The binder covers a largely helical surface of the tail tube protein from Prevotellaceae, where charged side chains mingle with hydrophobic ones. It is an antibody Fv, numbered sequentially along each chain. All structures and outcomes here are computed, so every statement about binding is a prediction from a modelled interface.

Target, possibly one domain of the protein: MANINKLEIVKANADKNIVTIKKGFLGMGGKVIDNKSGQPMTVTVEEFDSTEGELLSRVINMDTEGMVQALADRKPRPAGLGNFRLETLLTEDGNLLLMQMFKFVDFKHRPFSDLKVIKGEHAKEIAQLLGGR

Starting design: VH: EVQLVQSGAEVKKPGASVKVSCKASGFTITQYRMHWVRQRPGQGLEWIGWIDAGFDETMFDPKFQGKARITVDASISTAYLELSRLRSDDTAVYYCSRFSLNYWGQGTLVTVSS VL: AVVMTQTPLSLPVTLGQPASISCKSSQSLQIGKTPNLLNWFQQRPGQSPKRLIYLAKLRASGVPDRFSGSGSGTDFTLKISRVEAEDLGVYYCWQNLQGQVTFGQGTKLEIK

Co-folded model of the target and the binder:
């Protein structure tokens, strides 16, 4: 399991004071806290091979309606090791979804899509297209 | 600005073939599925199929399998629908549309008459 | 293939009054826990179709709030709270489960 402190989407949004990383007891575990609500966020990390990673990166860069259709159309695939990593943050109330694709290049994960920010009812619905498959 | 501009009306005899074009602007055509949909006179919409030129994939409604061919020429940002063995009931307006069916061409009337 | 059945096929209305259109699919359109892959189009006379609703209930950009979608599984409804003259035309439900698209027969909304 990837360390929450090392996730690029977490670091970037902590640097912007949007989230806070809260360490667990004796430094074990940890949580990402939404600074606006004070509540924990759901953190999702999925890894993809180059084919699926490039596909999803195109999807994330689309307009919201196009992205939704592409995610809904996506067939379930076995999780596999690869050089692409999708990182997501969802607020407890389900009204804000942040997501971004990263590619492992030169021993670090670099942005491979825009940061996608989805608010309101769309955020919860779209997160279910990603995670519940 | 996303635009899809289709070729002009066609008149064909039964048994012939037709090739309709759809020129895209405002986006990279290989990054989106391109759909073809038809509407026969007084009838509803019928999906024909799509192409994803970036992944060299197609999908068709079964009734158009073997009758329709969909291609893309990325160098001129243009999608094509080719229909073979035309019959009078293939008379329709044929539309191209991008990916989520949120942008549509103006339609191309193909008339098949004996 | 998934069959989409709309009722009614013709809906006479009085301007300013509500309208309701039903769509039934032969298979569940629900994906995951709650999303339903059901869409609604409007086609005005002589024009290309326009998307109104996606995921059963989400309004597309620029669609007035008098349009709403509801339902889940196999039974879906499009409602117009107050019909305006610009709303006249044909309404289609459609699905794109597994990438394949099928349309309902259409419902013609017309003045009494």
């Amino acid at each position: 399991m990837a360390n929450i402190n090392k996730l690029e989407i977490v670091k970037a949004n902590a640097d912007k004071n949007i989230v806070t990383i809260k360490k667990g007891f004796l430094g074990m575990g940890g949580k990402v806290i939404d600074n606006k609500s004070g509540q924990p966020m759901t953190v999702t990390v999925e890894e993809f091979d180059s084919t699926e990673g490039e596909l999803l990166s195109r999807v994330i860069n689309m307009d919201t309606e196009g992205m939704v259709q592409a995610l809904a159309d996506r067939k379930p695939r076995p999780a596999g090791l690869g050089n692409f990593r999708l990182e997501t943050l969802l607020t407890e109330d389900g009204n804000l979804l942040l997501m971004q694709m990263f590619k492992f290049v030169d021993f670090k994960h670099r942005p491979f899509s825009d940061l996608k920010v989805i608010k309101g009812e769309h955020a919860k619905e779209i997160a279910q297209l990603l995670g519940g498959r | 600005e996303v635009q899809l501009v289709q070729s002009g009306a066609e008149v064909k005899k039964p048994g012939a073939s037709v090739k309709v074009s759809c020129k895209a602007s405002g986006f990279t055509i290989t990054q989106y599925r391109m759909h073809w949909v038809r509407q026969r006179p007084g009838q509803g919409l019928e999906w024909i199929g799509w192409i994803d030129a970036g992944f060299d994939e197609t999908m068709f409604d079964p009734k158009f399998q073997g009758k329709a061919r969909i291609t893309v020429d990325a160098s001129i940002s243009t999608a094509y629908l080719e229909l073979s063995r035309l019959r009078s009931d293939d008379t329709a307006v044929y539309y191209c549309s991008r990916f989520s069916l949120n942008y549509w061409g103006q339609g191309t009337l193909v008339t098949v008459s004996s | 293939a998934v069959v989409m059945t709309q009722t009614p096929l013709s809906l006479p209305v009085t301007l300013g009054q509500p309208a309701s259109i039903s769509c039934k699919s032969s298979q569940s359109l629900q994906i995951g826990k709650t999303p339903n892959l059901l869409n609604w189009f409007q086609q005005r006379p002589g024009q290309s179709p326009k998307r109104l609703i996606y995921l059963a209930k989400l309004r597309a950009s620029g669609v007035p709030d008098r349009f709403s979608g509801s339902g889940s599984g196999t039974d879906f409804t499009l409602k117009i709270s107050r019909v305006e003259a610009e709303d006249l035309g044909v309404y289609y439900c459609w699905q794109n489960l597994q990438g394949q698209v099928t349309f309902g027969q259409g419902t013609k909304l017309e003045i009494k």

At the start, the heavy chain lies against target Leu55, Arg58 and Met62, the light chain reaches target His122, Glu125 and Leu129, and both meet the stretch from Glu65 to Asp73. Each step is compared with the parent, the best design so far. Binder residues are labelled heavy-chain or light-chain, and all others belong to the target.

When introduced together, light-chain Ile31→Leu, Lys33→Gln and Leu58→Gly are predicted to impair binding. In the parent, the first two only graze Ala72 and Gln128, while the leucine rests on His122. The variant has no reliable pose. Glycine leaves no side chain to cover the histidine, a plausible cost, though the three effects cannot be separated. The parent stays.

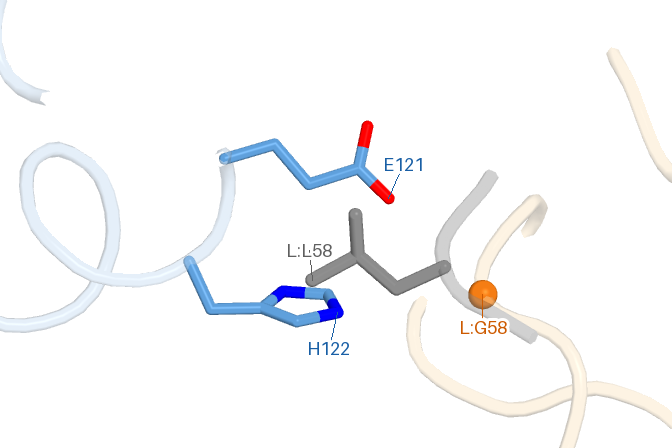
Light-chain Leu58→Gly near target Glu121 and His122, with the old side chain gray, the new one orange and target residues blue. These views use one predicted model apiece and draw its polar contacts as dashes; only those that persist from model to model count as bonds in the text.

Light-chain Leu58→Tyr appears to improve predicted binding. Where leucine in this CDR-L2 position touches only His122, tyrosine lies against Glu121, His122 and Glu125 and hydrogen-bonds to Glu125. A broad ring with a polar tip probably suits this mixture of histidine and carboxylates. The variant becomes the parent.

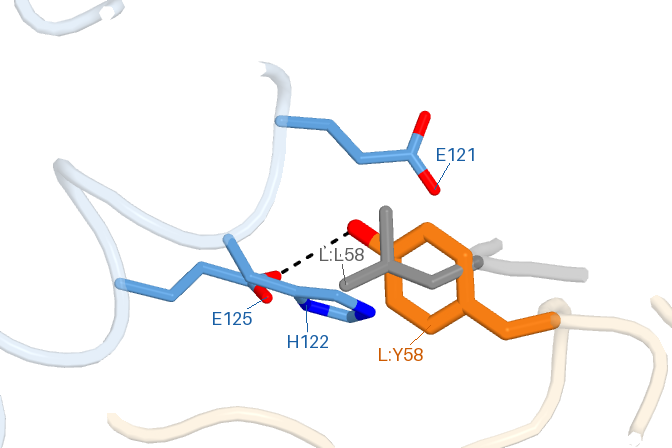
Light-chain Leu58→Tyr with target Glu121, His122 and Glu125.

Checked in silico, light-chain Tyr54→Asn looks like a large downgrade. This framework tyrosine leans on Glu65 in the parent, and with asparagine the model cannot place the binder with confidence. The shorter amide presumably fails to fill the ring's space. The tyrosine is kept.

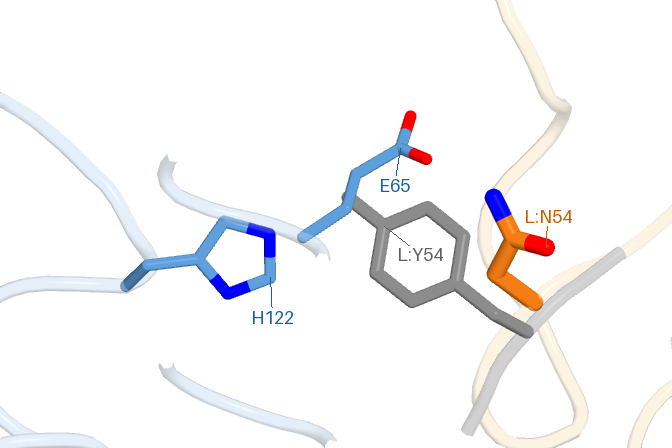
Light-chain Tyr54→Asn, laid onto the parent's pose, with target Glu65 and His122.

Assuming the binder acquires heavy-chain Phe99→Met with light-chain Tyr54→Ser and Tyr58→Arg, the complex is expected to be much less stable. Three rings go at once: the CDR-H3 phenylalanine covering Met62, Gly66, Gln69 and Ala70, and the tyrosines on Glu65 and the His122 patch. No dependable pose remains. Losing light-chain Tyr54 could be enough, given the previous step, so little is learned about the other two. None is adopted.

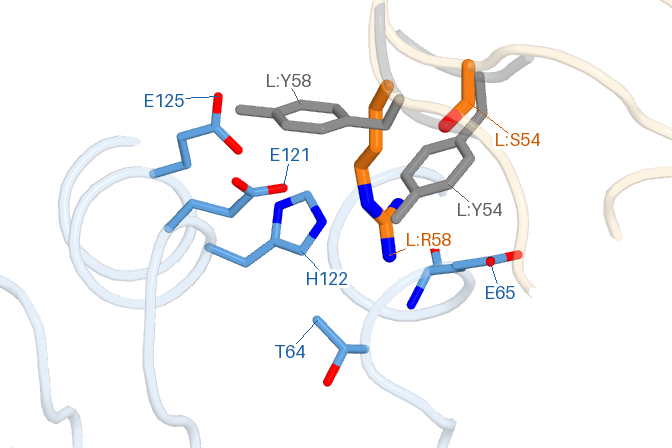
Light-chain Tyr58→Arg and Tyr54→Ser, laid onto the parent's pose, with target Thr64, Glu65, Glu121, His122 and Glu125.

Introduced as a pair, light-chain Ala60→Thr and Ser61→Asp have essentially no predicted effect on binding. Threonine brushes Glu65 just as alanine does. The serine's backbone hydrogen bond to Glu65 disappears, and aspartate finds no lasting partner, which suggests that the bond contributes little here. The parent is unchanged.

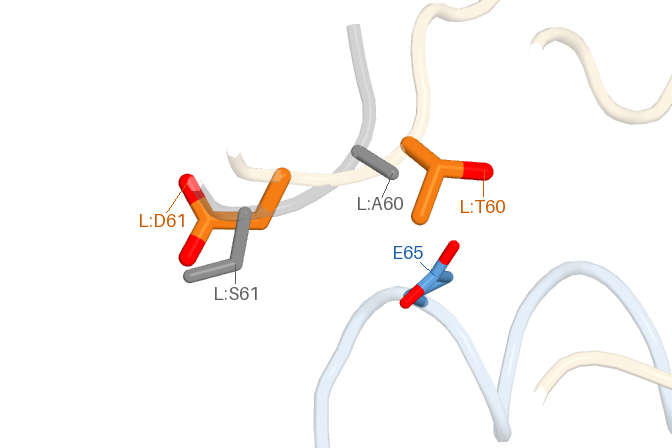
Light-chain Ser61→Asp and Ala60→Thr beside target Glu65.

Heavy-chain Phe55→Glu with light-chain Leu55→Arg and Asn96→Arg appears to impair modelled binding severely. In the parent, the phenylalanine covers Thr51, Leu55 and Arg58 of the target, the leucine sits on Val68, and the asparagine hydrogen-bonds to Gln69. The variant's placement is uncertain. Putting charges on two greasy contacts is a likely cause, and the set is dropped.

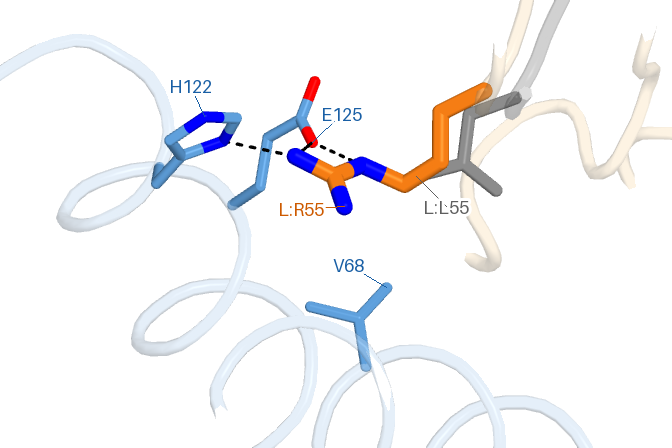
Light-chain Leu55→Arg with target Val68, His122 and Glu125.

In the model, heavy-chain Phe55→Glu with light-chain Ala60→Arg looks like a major downgrade. Again no pose is convincing. The alanine hardly meets Glu65, so suspicion falls on the glutamate, shared with the previous step: a carboxylate is a poor cover for target Leu55. A bulky arginine could also interfere, however. The parent stands.

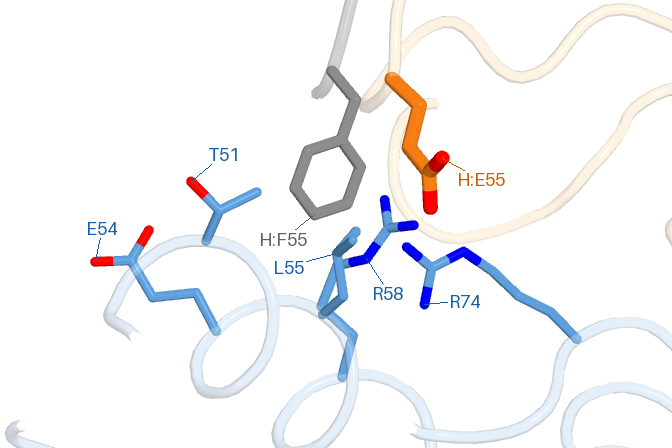
Heavy-chain Phe55→Glu with target Thr51, Glu54, Leu55, Arg58 and Arg74.

With heavy-chain Thr30→Ala and Gly54→Ala, the complex is predicted to be far less stable. Both original residues only skim Arg58, yet the variant has no trustworthy pose. The contacts do not explain this, although CDR-H2 may need a backbone shape that glycine adopts more easily. Neither substitution is kept.

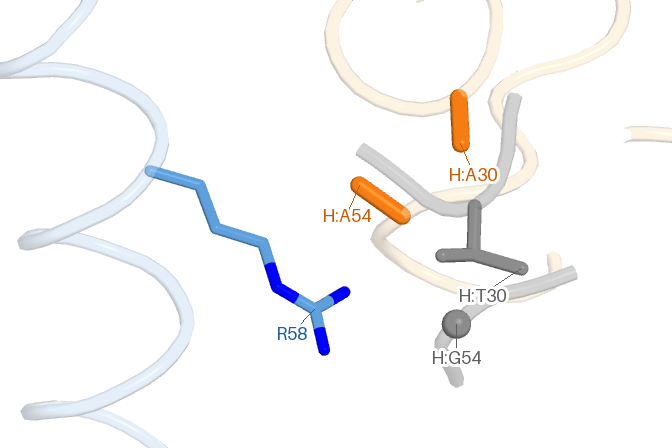
Heavy-chain Gly54→Ala and Thr30→Ala near target Arg58.

When introduced together, heavy-chain Thr58→Glu and light-chain Pro35→Met improve predicted binding. The heavy-chain position makes no steady contact either way. In CDR-L1, methionine keeps proline's contacts with Glu125 and Leu129 and adds Gln128, while light-chain Ile31 settles on Ala72 and light-chain Thr34 leaves Leu129. A long, flexible nonpolar side chain may follow this helix better, though its effect is not isolated. Both substitutions carry forward.

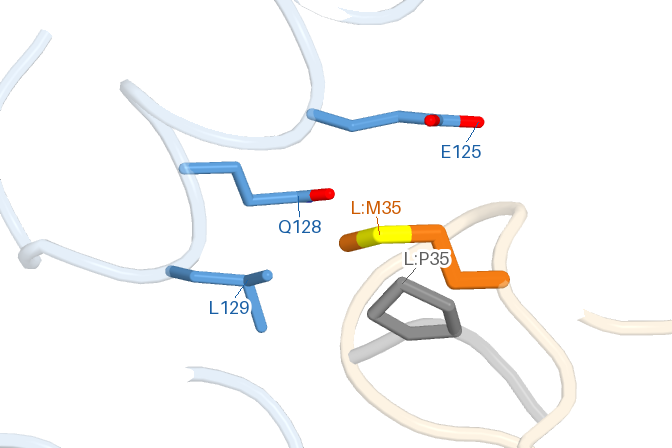
Light-chain Pro35→Met with target Glu125, Gln128 and Leu129.

The light-chain combination Met35→Ser, Leu37→Asn and Tyr58→Phe appears to weaken predicted binding greatly. Serine trades methionine's broad packing for a hydrogen bond to Glu125, and asparagine loses leucine's close fit on Ala72. Phenylalanine still covers the His122 patch but lacks tyrosine's hydrogen bonds to Glu121 and Glu125. The pose shifts, and heavy-chain Phe99 lifts off Gly66. Lost packing and lost polar bonds may both matter. The parent is retained.

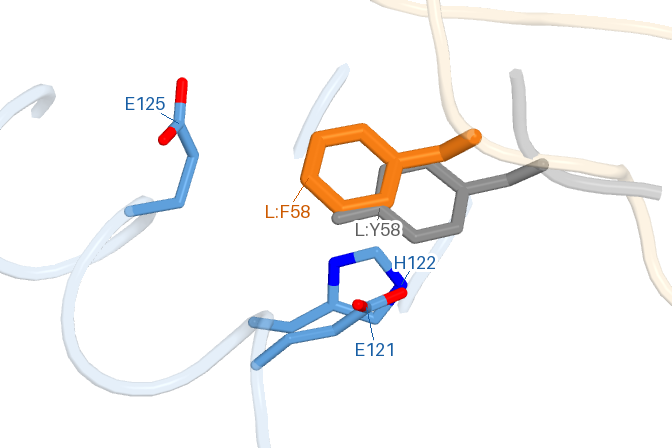
Light-chain Tyr58→Phe with target Glu121, His122 and Glu125.

Checked computationally, light-chain Asn39→His, Lys57→Asn and Asn96→Arg look like a steep downgrade. Histidine bonds to Glu65 in place of Gln69, and the lysine's salt bridge to Glu121 is lost. Arginine, replacing a marginal contact, forms a salt bridge with Glu65 and engages Gln69. The binder moves, gaining contacts with Asp63, Val68 and Glu125 while the heavy chain loses others with Thr51, Arg58 and Met62. The new bonds apparently do not repay the losses, and the set is discarded.

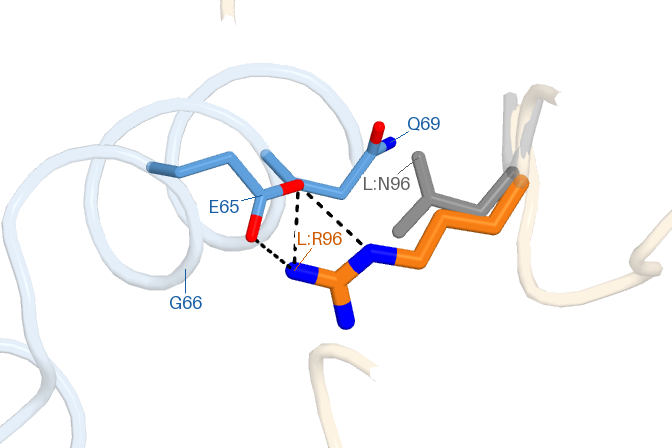
Light-chain Asn96→Arg, with the parent laid onto the new pose, beside target Glu65, Gly66 and Gln69.

Assuming the binder takes on heavy-chain Ala53→Pro, Asp56→Gly and Asn102→Gly, the complex is expected to be more stable. None of these positions holds the target before or after, but the pose shifts. Heavy-chain Gln31 now bonds to Arg58 through its side chain, replacing backbone bonds from itself and heavy-chain Thr30. Heavy-chain Arg33 swaps its salt bridge with Asp73 for a bond to that residue's backbone and lies against Arg74. Proline and glycine may act by reshaping CDR-H2 and CDR-H3. All three pass to the new parent.

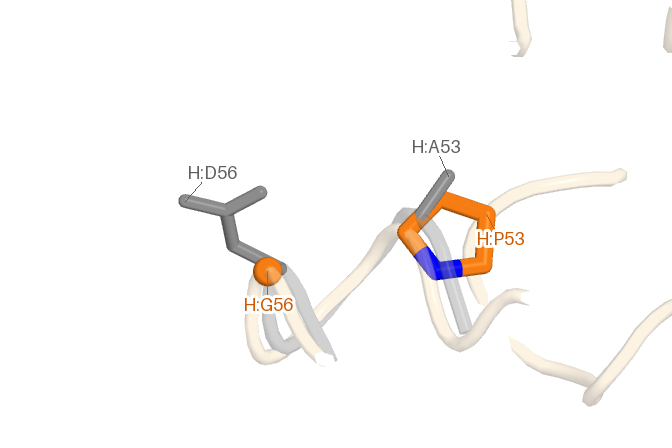
Heavy-chain Ala53→Pro and Asp56→Gly, with the parent laid onto the new pose and no target residue close enough to draw.

Introduced into this binder, heavy-chain Arg33→Tyr and Leu101→Arg with light-chain Tyr58→His are predicted to improve binding. The new tyrosine keeps the packing on Arg74 without placing two positive charges together, and bonds to the backbone of Lys75 instead of Asp73. Where leucine scarcely reaches Met62 and Gly66, arginine forms salt bridges with Asp63 and Glu65, lies along Glu65 and Gly66, and makes a backbone hydrogen bond to Gln69. Histidine still covers the His122 patch and bonds to Glu125, though no longer to Glu121.

Elsewhere, heavy-chain Glu57 pairs with Lys75 and light-chain Arg51 with Asp73, while some heavy-chain contacts with Arg58, Asp73 and Arg74 lapse. Better charge matching is a reasonable explanation, but no single substitution can take the credit. This variant becomes the parent.

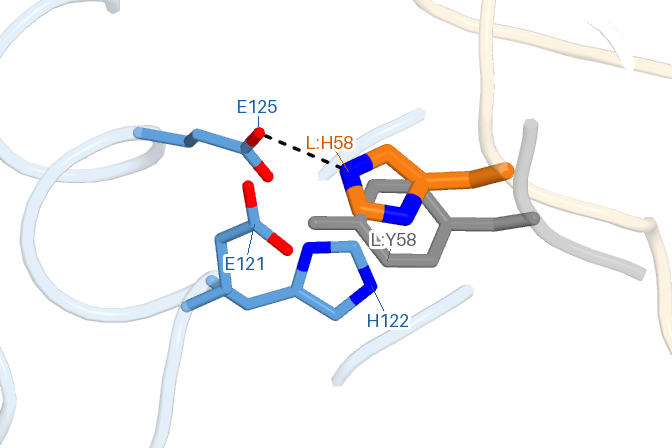
Light-chain Tyr58→His with target Glu121, His122 and Glu125.

Light-chain Lys33→Arg with Lys57→Val appears to impair predicted binding sharply. The first lysine has no steady partner, whereas the second forms the salt bridge to Glu121, which valine cannot make. The pose becomes unreliable. This echoes the earlier set containing light-chain Lys57→Asn, although neither tests that lysine alone. Both lysines stay.

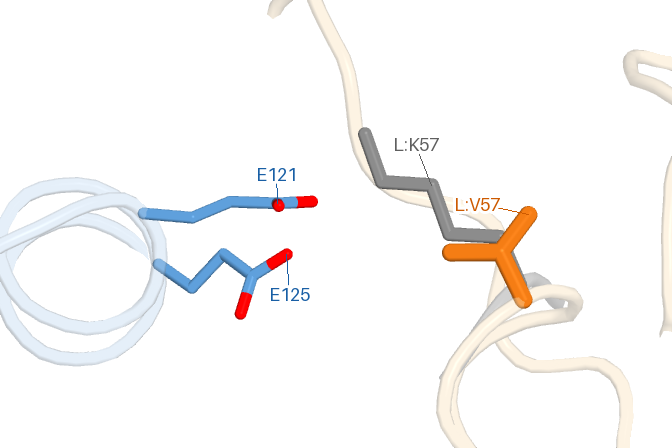
Light-chain Lys57→Val with target Glu121 and Glu125.

In silico, heavy-chain Tyr33→Gln with light-chain Ile31→Leu and Met35→Ser looks like a large downgrade. Glutamine keeps neither of tyrosine's contacts with Arg74 and Lys75. Serine only brushes Glu125 where methionine spans three residues, and leucine trades faint contacts with Leu129 and Arg133 for one with Asp73. The binder shifts, losing further contacts with Asp73, Lys75 and Arg77. Stripping packing from both chains probably loosens the fit, so the parent remains.

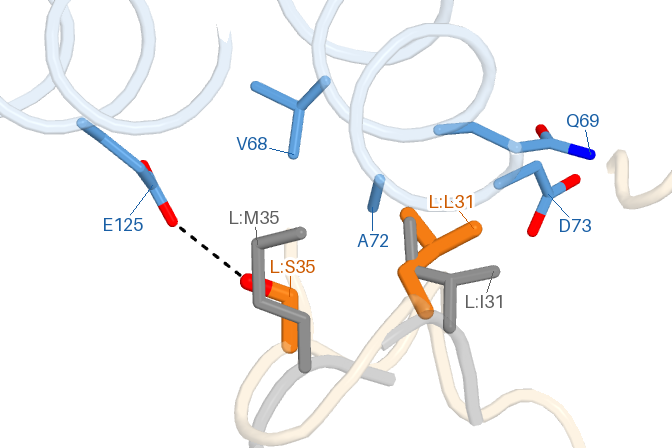
Light-chain Met35→Ser and Ile31→Leu, with the parent laid onto the new pose, beside target Val68, Gln69, Ala72, Asp73 and Glu125.

The best design carries heavy-chain Tyr33, Pro53, Gly56, Glu58, Arg101 and Gly102, with light-chain Met35 and His58. Its interface is modelled with confidence, and it is predicted to bind far better than the start.

Final design: VH: EVQLVQSGAEVKKPGASVKVSCKASGFTITQYYMHWVRQRPGQGLEWIGWIDPGFGEEMFDPKFQGKARITVDASISTAYLELSRLRSDDTAVYYCSRFSRGYWGQGTLVTVSS VL: AVVMTQTPLSLPVTLGQPASISCKSSQSLQIGKTMNLLNWFQQRPGQSPKRLIYLAKHRASGVPDRFSGSGSGTDFTLKISRVEAEDLGVYYCWQNLQGQVTFGQGTKLEIK

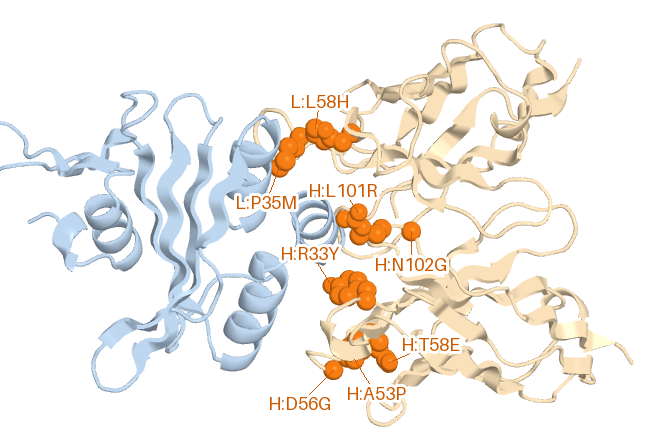
The final complex, with the target pale blue, the binder pale orange and side chains that differ from the start as orange spheres.

The predictions favor two light-chain rings most clearly, since only these positions are tested singly: Tyr54 over the target's Glu65, Val68, Gln69 and His122, and a hydrogen-bonding ring at position 58, tyrosine or histidine, against Glu121, His122 and Glu125. Grouped substitutions also support nonpolar cover from heavy-chain Phe55 on target Leu55, and from light-chain Met35, Leu37 and Leu55 on target Leu129, Ala72 and Val68, respectively.

Around that packing, the models favor matched charges: heavy-chain Arg101 at Asp63 and Glu65, light-chain Lys57 at Glu121, and light-chain Arg51 at Asp73. The basic Arg74–Arg77 loop is met by heavy-chain Tyr33, Asp52 and Glu57, and proline and glycine in CDR-H2 may help set the fit. The predictions argue against small polar residues at the packing positions, charges on the hydrophobic patches, and the loss of light-chain Lys57. They also advise caution with arginine at light-chain 96, which appears only in variants that fare much worse.